# Designing an antibody against a Priestia DUF3231 protein

The target is a DUF3231 family protein from Priestia, possibly a single domain of it. Its site is a largely helical surface that mixes charged side chains with hydrophobic patches.

Target sequence: MDNQKNRLTSSEITSLWAQYIQDTISFCISKYVLAKVKDSEVYSLFEFTLELAEKHLHVLRDILKLKN

Starting antibody Fv: VH: QITLKESGPTLVKPTQTLTLTCTFSGFSLDNYDYGLSWIRQPPGKALEWLASINYRNTKKYNPSLKSRLTVTKDTSKNQVVLTMTNMDPVDTATYYCARDRLGTLDYWGQGTLVTVSS VL: DIQMTQSPSSLSTSVGDRVTITCRASQDVLKFLAWYQQKPGKAPKLLIYDGSNLQSGVASRFSGSGSGTDFTFTISSLQPEDVATYFCQQAFLTPLTFGQGTKLEIK

Folding the sequences together gives this model.
């Protein structure tokens, strides 16, 4: 692989930002649902979704250098 | 009434393992709304989050300390236990447990000062 | 890790004054920010969660605002019992991180 493998293309950066936005929306929706829902099965589903979104955001923030 | 209390040794020697127990009442970690976090505060310094555990037994650790930390719970006793290995004088701090709801820490124990010195 | 920077680091004002403390996150934390009060020798007490929501049992003179990276904590009229150190904390991503604190004193 050439030297550019360590650098993201503009298309790859755009796709990662789209995924970041999607995971952020999922995180927010999950937090909202978790604050209001009483059904334990629905709660468990959204808590799993929240945890998954958090893992994705953690990775994406590292890749997009959002930690700074 | 919601209460939390930290218990364990107040003096440990360098290299020893610290074990702290948080005993709580007024809520349960069987309840899907809540988790429990451990936080420490060196004298005169900022708070540092260490670890958390939730009702599903999902555990999260501060990455800077992850190799040294273990958190476990006993829901039947309303207790959470933190273990921190290889203690060093820089780990001298007040250690708190706190109820955790979606990352917000709404009730705290009184804290226990742990001093690490020879 | 998301760094939280507070200003000022200390503040000395008079009873009845309006107090403003700011908190800046190194990355966007949306509205997931909490404010705590800590008196000497005591545990922190939650005042504000999700940027602007007042915790139950907390006096209405305390308020919070902001989103994203810039947050403000306000005491509308300082009371003697408000002498404390105030901390912000982001609740968006682990590790949960706290500001270094603002020590508030009365002249």
């Amino acid at each position: 692989m050439d030297n550019q493998k360590n650098r993201l293309t503009s298309s790859e950066i755009t796709s990662l930002w789209a995924q970041y936005i999607q995971d952020t929306i999922s995180f927010c929706i999950s937090k909202y649902v978790l604050a209001k829902v009483k059904d334990s099965e629905v709660y468990s589903l959204f808590e799993f979704t929240l945890e998954l979104a958090e893992k994705h955001l953690h990775v994406l923030r590292d890749i997009l250098k959002l930690k700074n | 009434q919601i209460t939390l209390k930290e218990s364990g040794p107040t003096l440990v020697k360098p290299t020893q393992t610290l074990t702290l127990t948080c005993t709580f009442s007024g809520f349960s970690l069987d309840n899907y709304d809540y988790g429990l976090s451990w936080i420490r505060q060196p004298p005169g310094k900022a708070l540092e989050w260490l670890a958390s555990i939730n009702y599903r037994n999902t555990k999260k650790y501060n990455p800077s300390l992850k190799s040294r930390l273990t958190v476990t719970k006993d829901t039947s006793k309303n207790q959470v236990v933190l273990t921190m290995t290889n203690m060093d004088p820089v780990d001298t701090a007040t250690y708190y447990c706190a109820r955790d709801r979606l990352g917000t820490l709404d009730y705290w124990g009184q804290g226990t000062l742990v001093t690490v010195s020879s | 890790d998301i760094q939280m920077t507070q200003s000022p680091s200390s503040l000395s004002t008079s009873v009845g004054d309006r107090v403003t403390i700011t908190c800046r996150a190194s990355q966007d934390v949306l509205k997931f920010l909490a404010w705590y009060q800590q008196k000497p020798g005591k545990a922190p007490k939650l005042l504000i969660y999700d940027g602007s929501n007042l915790q139950s049992g907390v006096a209405s003179r305390f308020s919070g605002s902001g989103s994203g990276t810039d947050f403000t904590f306000t005491i509308s009229s300082l009371q003697p019992e408000d002498v404390a150190t105030y901390f912000c904390q982001q609740a968006f991503l682990t590790p949960l991180t706290f500001g270094q604190g603002t020590k508030l004193e009365i002249k």

Numbering runs sequentially along each chain. All structures and outcomes here are computed predictions, untested by experiment. Each design edits the current lead, initially the starting antibody, and its edits carry forward only if it takes the lead.

## Leucine in place of heavy-chain Tyr32, proline in place of light-chain Leu93

Problem: Tyr32 lies against target Lys38, Ser40 and Tyr43, and Leu93 against target Glu54, Leu57 and Arg61. What do these edits do?

Solution: They are predicted to be deleterious, and no reliable binding arrangement emerges. Proline may distort its loop, though either edit could be responsible.

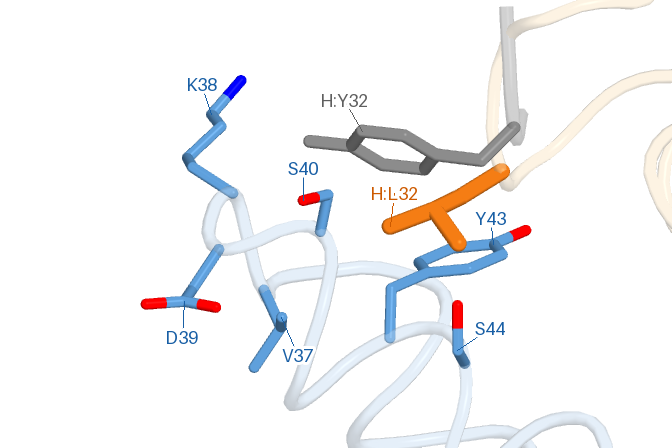
Leucine (orange) in place of heavy-chain Tyr32 (gray), overlaid on the earlier pose beside target Lys38 and Tyr43 (blue). The close-ups each come from a single predicted structure, whose polar contacts are dashed; the text goes by what most predictions agree on, which may be fewer bonds.

## Phenylalanine in place of heavy-chain Tyr32, tyrosine in place of heavy-chain Lys60

Problem: Tyr32 hydrogen-bonds to target Lys38's backbone, and Lys60 forms a salt bridge with target Glu54. How much do these links matter?

Solution: The predicted effect is neutral. Phenylalanine keeps the packing without that bond, while Tyr60 hydrogen-bonds to target Glu51, perhaps offsetting the lost bridge.

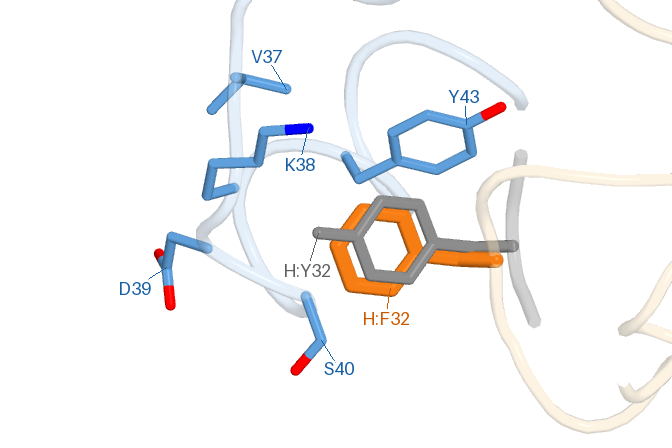
Phenylalanine in place of heavy-chain Tyr32, near target Lys38 and Tyr43.

## Lysine in place of heavy-chain Arg56, isoleucine in place of heavy-chain Thr58

Problem: Arg56 grazes target Ser44 and Glu47, while Thr58 hydrogen-bonds to target Glu51. What follows?

Solution: The pair is predicted to be neutral. Lysine bonds to Ser44 and pairs with Glu47, but nonpolar isoleucine only brushes Glu51. Gain and loss may cancel.

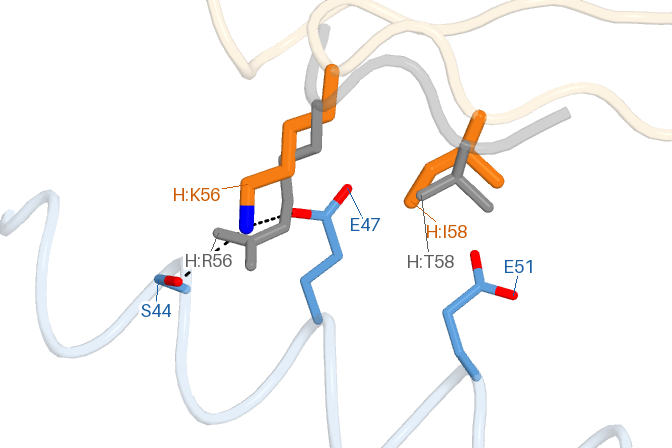
Heavy-chain Lys56 and Ile58, with target Ser44, Glu47 and Glu51.

## Asparagine in place of light-chain Gln27, histidine in place of light-chain Phe32

Problem: Gln27 hydrogen-bonds to target Arg61, and Phe32 covers target Phe27, Cys28 and Lys31. How do smaller side chains fare?

Solution: They are predicted to be deleterious, leaving the antibody's placement uncertain. Asparagine may fall short, or histidine may be too polar for this patch.

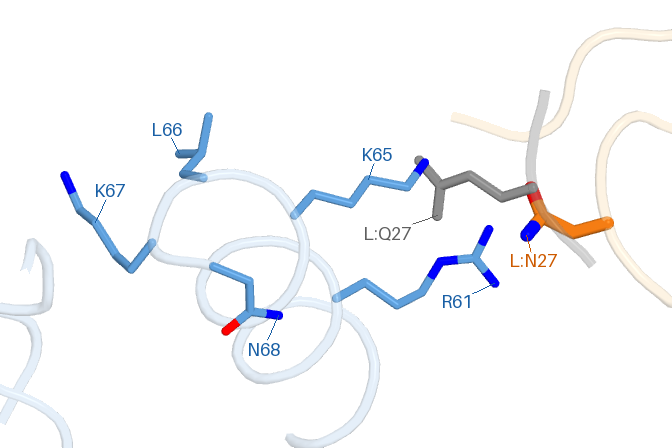
Asparagine in place of light-chain Gln27, near target Arg61 and Lys67.

## Tyrosine in place of both heavy-chain Gly103 and light-chain Phe32

Problem: Gly103 has no stable contact, while Phe32 meets target Phe27, Cys28 and Lys31. What do tyrosines change?

Solution: Predicted to be beneficial, both edits enter the current lead. Tyr32 preserves the packing, and Tyr103 rests against and hydrogen-bonds to target Glu54, although heavy-chain Thr58 loses its bond to target Glu51. A polar side chain where glycine had none may help, but neither edit is tested alone.

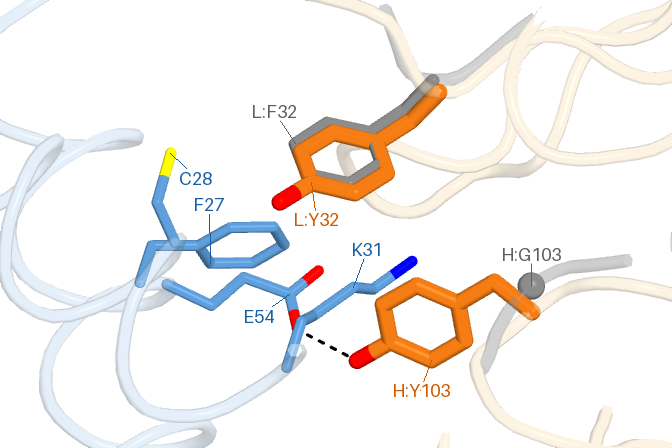
Light-chain Tyr32 and heavy-chain Tyr103, with target Phe27, Lys31 and Glu54.

## Aspartate in place of both heavy-chain Asn57 and light-chain Ser52

Problem: Neither residue consistently touches the target. Does negative charge here matter?

Solution: The prediction is neutral. Neither aspartate makes a lasting contact, which probably explains why.

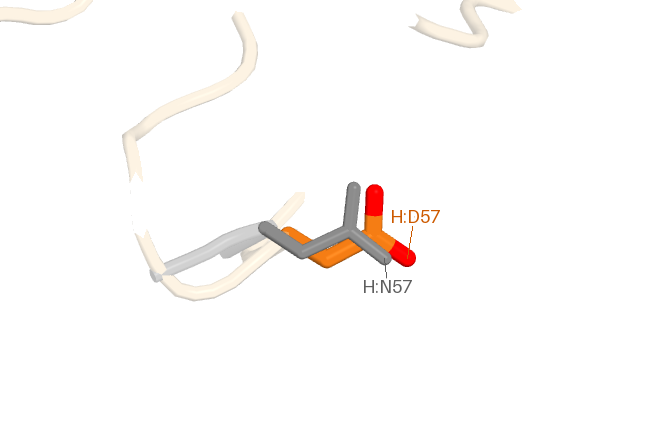
Aspartate in place of heavy-chain Asn57, with no target residue nearby.

## Lysine in place of heavy-chain Arg56, aspartate in place of heavy-chain Asn57

Problem: Arg56 now forms salt bridges with target Glu47 and Glu51, while Asn57 has no steady partner. What happens?

Solution: The edits are predicted to be neutral. Lysine keeps the Glu47 bridge and bonds to target Ser44, while aspartate stays unengaged. Either positive side chain seems to suit this acidic stretch.

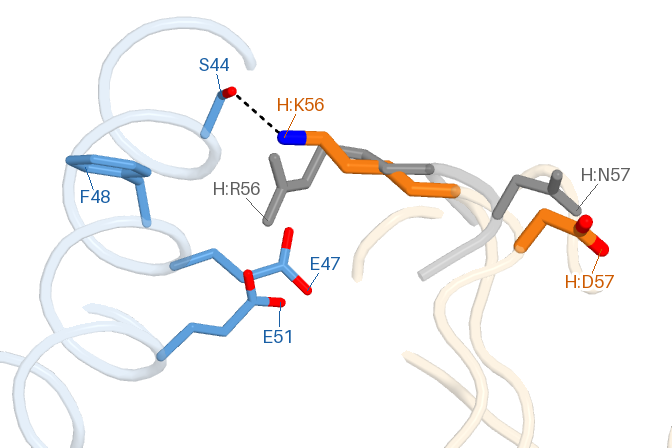
Heavy-chain Lys56 and Asp57, with target Ser44, Glu47 and Glu51.

## Tryptophan in place of heavy-chain Arg101, serine in place of light-chain Tyr32

Problem: Arg101 hydrogen-bonds to target Ala35's backbone, and Tyr32 covers target Phe27, Cys28 and Lys31. What comes of adding one aromatic and removing another?

Solution: A deleterious effect is predicted, without a dependable model of the complex. Serine may leave the patch uncovered, and tryptophan may fit poorly.

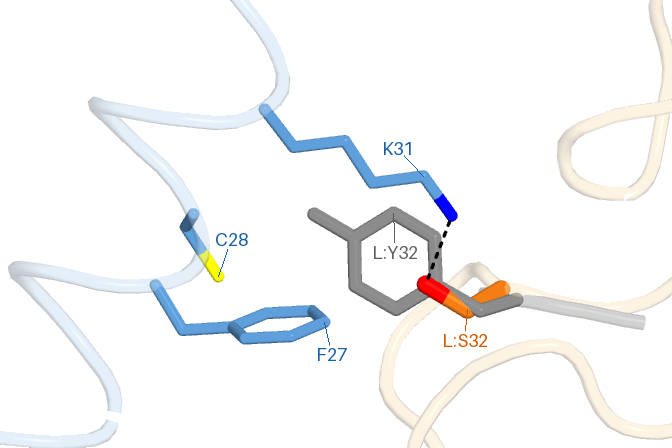
Serine in place of light-chain Tyr32, near target Phe27, Cys28 and Lys31.

## Methionine in place of heavy-chain Tyr32, tyrosine in place of heavy-chain Asp33

Problem: Tyr32 contacts target Lys38, Ser40 and Tyr43, which Asp33 only skims. What if the ring moves one position along?

Solution: This is predicted to be beneficial and becomes the current lead. Flexible methionine retains the packing, while Tyr33 leans on target Tyr43 and hydrogen-bonds to target Val37's backbone. Heavy-chain Arg101 shifts its bonding from target Ala35 to Leu34 and Tyr43. Fuller coverage around Tyr43 plausibly explains the pair's gain.

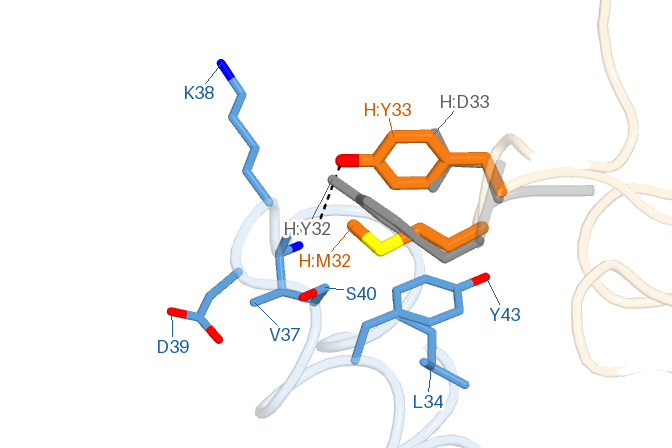
Heavy-chain Met32 and Tyr33, with target Val37, Lys38 and Tyr43.

## Histidine in place of heavy-chain Arg56, glutamine in place of light-chain Ala91

Problem: Arg56 now hydrogen-bonds to target Ser44, and Ala91's backbone to target Lys31. Which way does this design go?

Solution: It is predicted to be deleterious. Histidine bonds to target Glu47, glutamine keeps the backbone bond, and heavy-chain Met32 loses its packing against target Lys38. These modest shifts do not clearly explain the result.

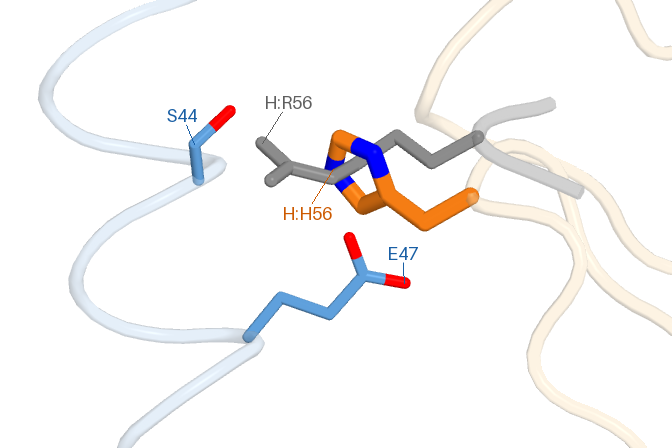
Histidine in place of heavy-chain Arg56, near target Ser44 and Glu47.

## Arginine in place of heavy-chain Tyr33, isoleucine in place of light-chain Phe92

Problem: Tyr33 engages target Val37 and Tyr43, while Phe92 spans target Phe27 and Leu57. What does replacing both rings do?

Solution: The predicted outcome is deleterious. Arginine keeps both partners and bonds to target Lys38's backbone, but neighboring heavy-chain Met32 loses contacts. Isoleucine retains only Phe27. Either loss could matter.

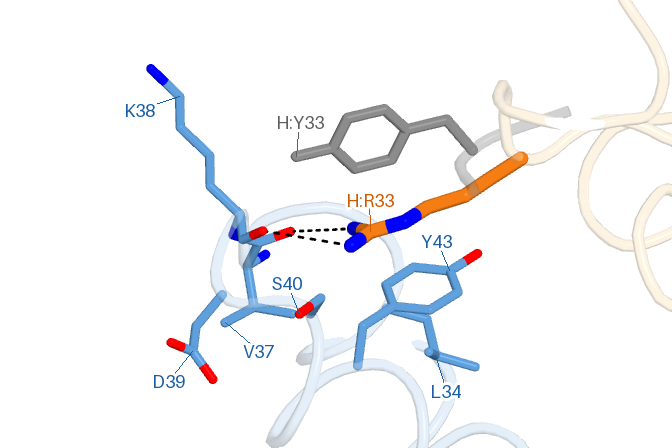
Arginine in place of heavy-chain Tyr33, near target Val37, Lys38 and Tyr43.

## Leucine in place of light-chain Tyr32, isoleucine in place of light-chain Phe92

Problem: Both rings press against target Phe27. How do aliphatic side chains compare?

Solution: They are predicted to be strongly deleterious, and the antibody cannot be placed with confidence. Hydrophobicity alone seems insufficient, so broad, flat rings may matter.

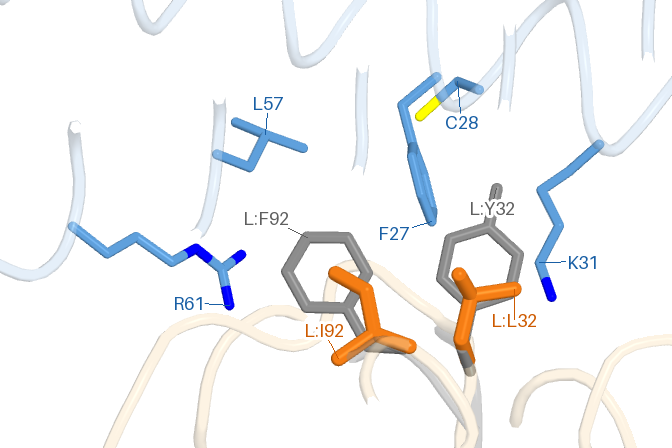
Light-chain Leu32 and Ile92, with target Phe27, Lys31 and Leu57.

## Histidine in place of light-chain Leu30, valine in place of light-chain Phe92

Problem: Leu30 touches target Thr24, and Phe92 touches target Phe27 and Leu57. What would you expect?

Solution: The prediction is strongly deleterious, with no trustworthy geometry. Valine may be too small to span the patch, though histidine could contribute too.

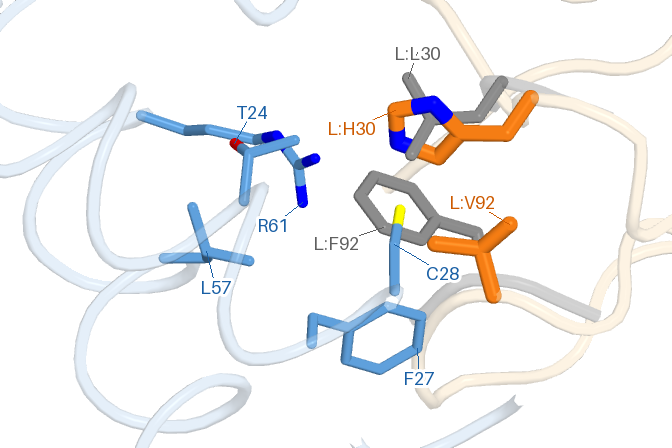
Light-chain His30 and Val92, with target Thr24, Phe27 and Leu57.

## Lysine in place of heavy-chain Thr58, asparagine in place of heavy-chain Tyr103

Problem: Thr58 scarcely reaches target Glu51, while Tyr103 contacts and hydrogen-bonds to target Glu54. How does this exchange fare?

Solution: It is predicted to be beneficial, and both edits join the current lead. Yet lysine only grazes Glu51, asparagine only brushes target Lys31 and Glu54, and some contacts elsewhere disappear. The contacts do not explain the gain, although positive charge near the target's glutamates might help.

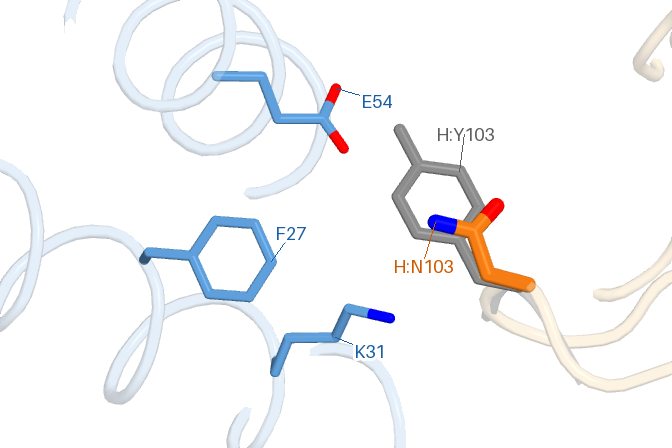
Asparagine in place of heavy-chain Tyr103, near target Lys31 and Glu54.

## Tyrosine in place of heavy-chain Leu102, lysine in place of light-chain Phe92

Problem: Leu102 nestles against target Leu34 and Ala35, and Phe92 against target Phe27 and Leu57. What do added bulk and charge bring?

Solution: A strongly deleterious effect is predicted, and the new contacts are uncertain. Tyrosine may crowd the helix, or lysine may bury a charge among hydrophobic residues.

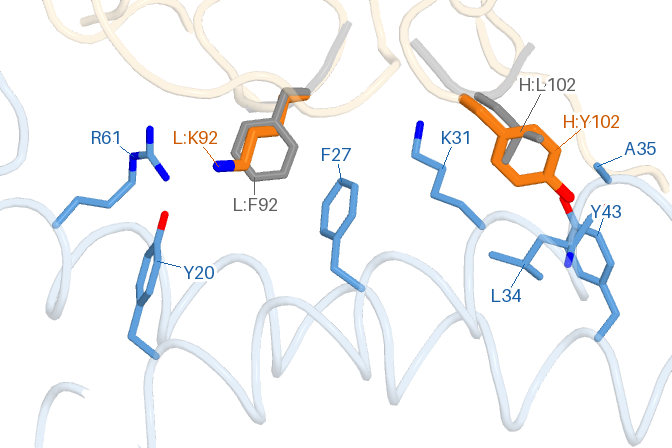
Heavy-chain Tyr102 and light-chain Lys92, overlaid on the earlier pose beside target Phe27, Leu34 and Ala35.

## Aspartate in place of both heavy-chain Tyr33 and light-chain Gln27

Problem: Tyr33 engages target Val37 and Tyr43, while Gln27 meets target Arg61 and Lys67. Where does the balance fall?

Solution: Together the edits are predicted to be deleterious. Asp27 forms a salt bridge with Arg61, but Asp33 loses the Val37 bond and hardly reaches Tyr43. That loss probably outweighs the bridge.

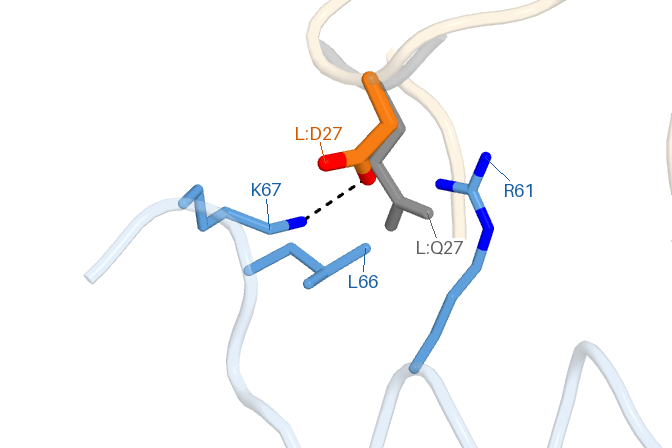
Aspartate in place of light-chain Gln27, near target Arg61 and Lys67.

## Glutamine in place of light-chain Leu30, arginine in place of light-chain Tyr32

Problem: Leu30 rests on target Thr24, and Tyr32 on target Phe27 and Lys31. How do more polar residues do?

Solution: They are predicted to be strongly deleterious, yielding no convincing complex. Arginine may repel Lys31, and both edits reduce hydrophobic surface.

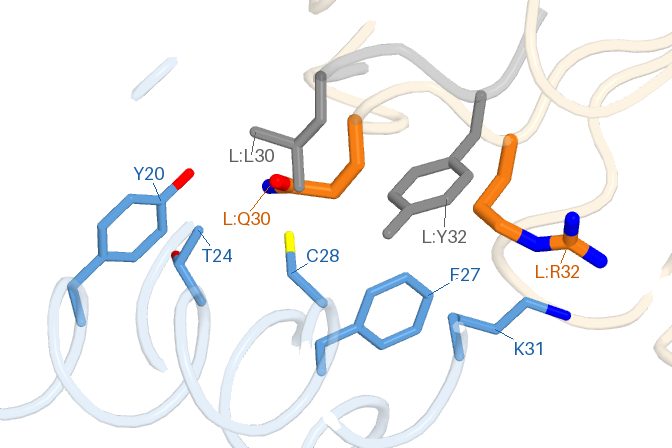
Light-chain Gln30 and Arg32, with target Thr24, Phe27 and Lys31.

## What this target wants

The best design overall: VH: QITLKESGPTLVKPTQTLTLTCTFSGFSLDNMYYGLSWIRQPPGKALEWLASINYRNKKKYNPSLKSRLTVTKDTSKNQVVLTMTNMDPVDTATYYCARDRLNTLDYWGQGTLVTVSS VL: DIQMTQSPSSLSTSVGDRVTITCRASQDVLKYLAWYQQKPGKAPKLLIYDGSNLQSGVASRFSGSGSGTDFTFTISSLQPEDVATYFCQQAFLTPLTFGQGTKLEIK

It carries heavy-chain Met32, Tyr33, Lys58 and Asn103, plus light-chain Tyr32. Together these edits are predicted to be strongly beneficial relative to the start, with moderate confidence in the interface.

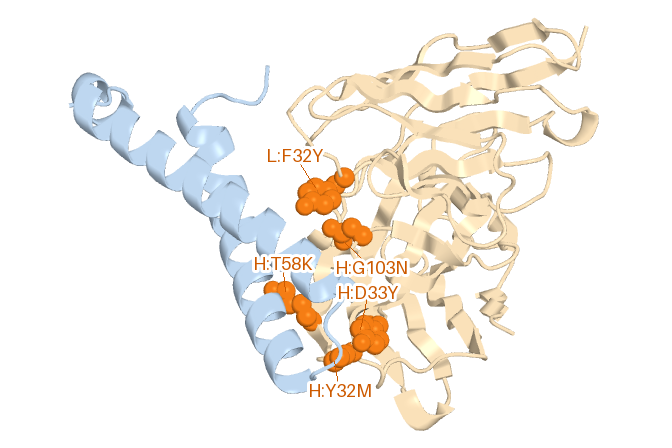
The final complex, with the target pale blue, the binder pale orange and changed side chains as orange spheres.

The predictions favor tyrosine or phenylalanine at light-chain position 32 and phenylalanine at 92, both against target Phe27. Around target Tyr43, they favor heavy-chain Met32 paired with Tyr33, supported by hydrogen bonds from heavy-chain Arg101. Heavy-chain Leu102 and light-chain Leu30 supply further hydrophobic packing. Target Glu47, Glu51 and Glu54 are met by positive heavy-chain Arg56 and Lys60, although lysine at 56 and tyrosine at 60 appear tolerated.

The predictions chiefly disfavor small, aliphatic or charged replacements for the light-chain rings, and designs that give up heavy-chain Tyr33. Because every design pairs its edits, these preferences are inferred from recurring patterns.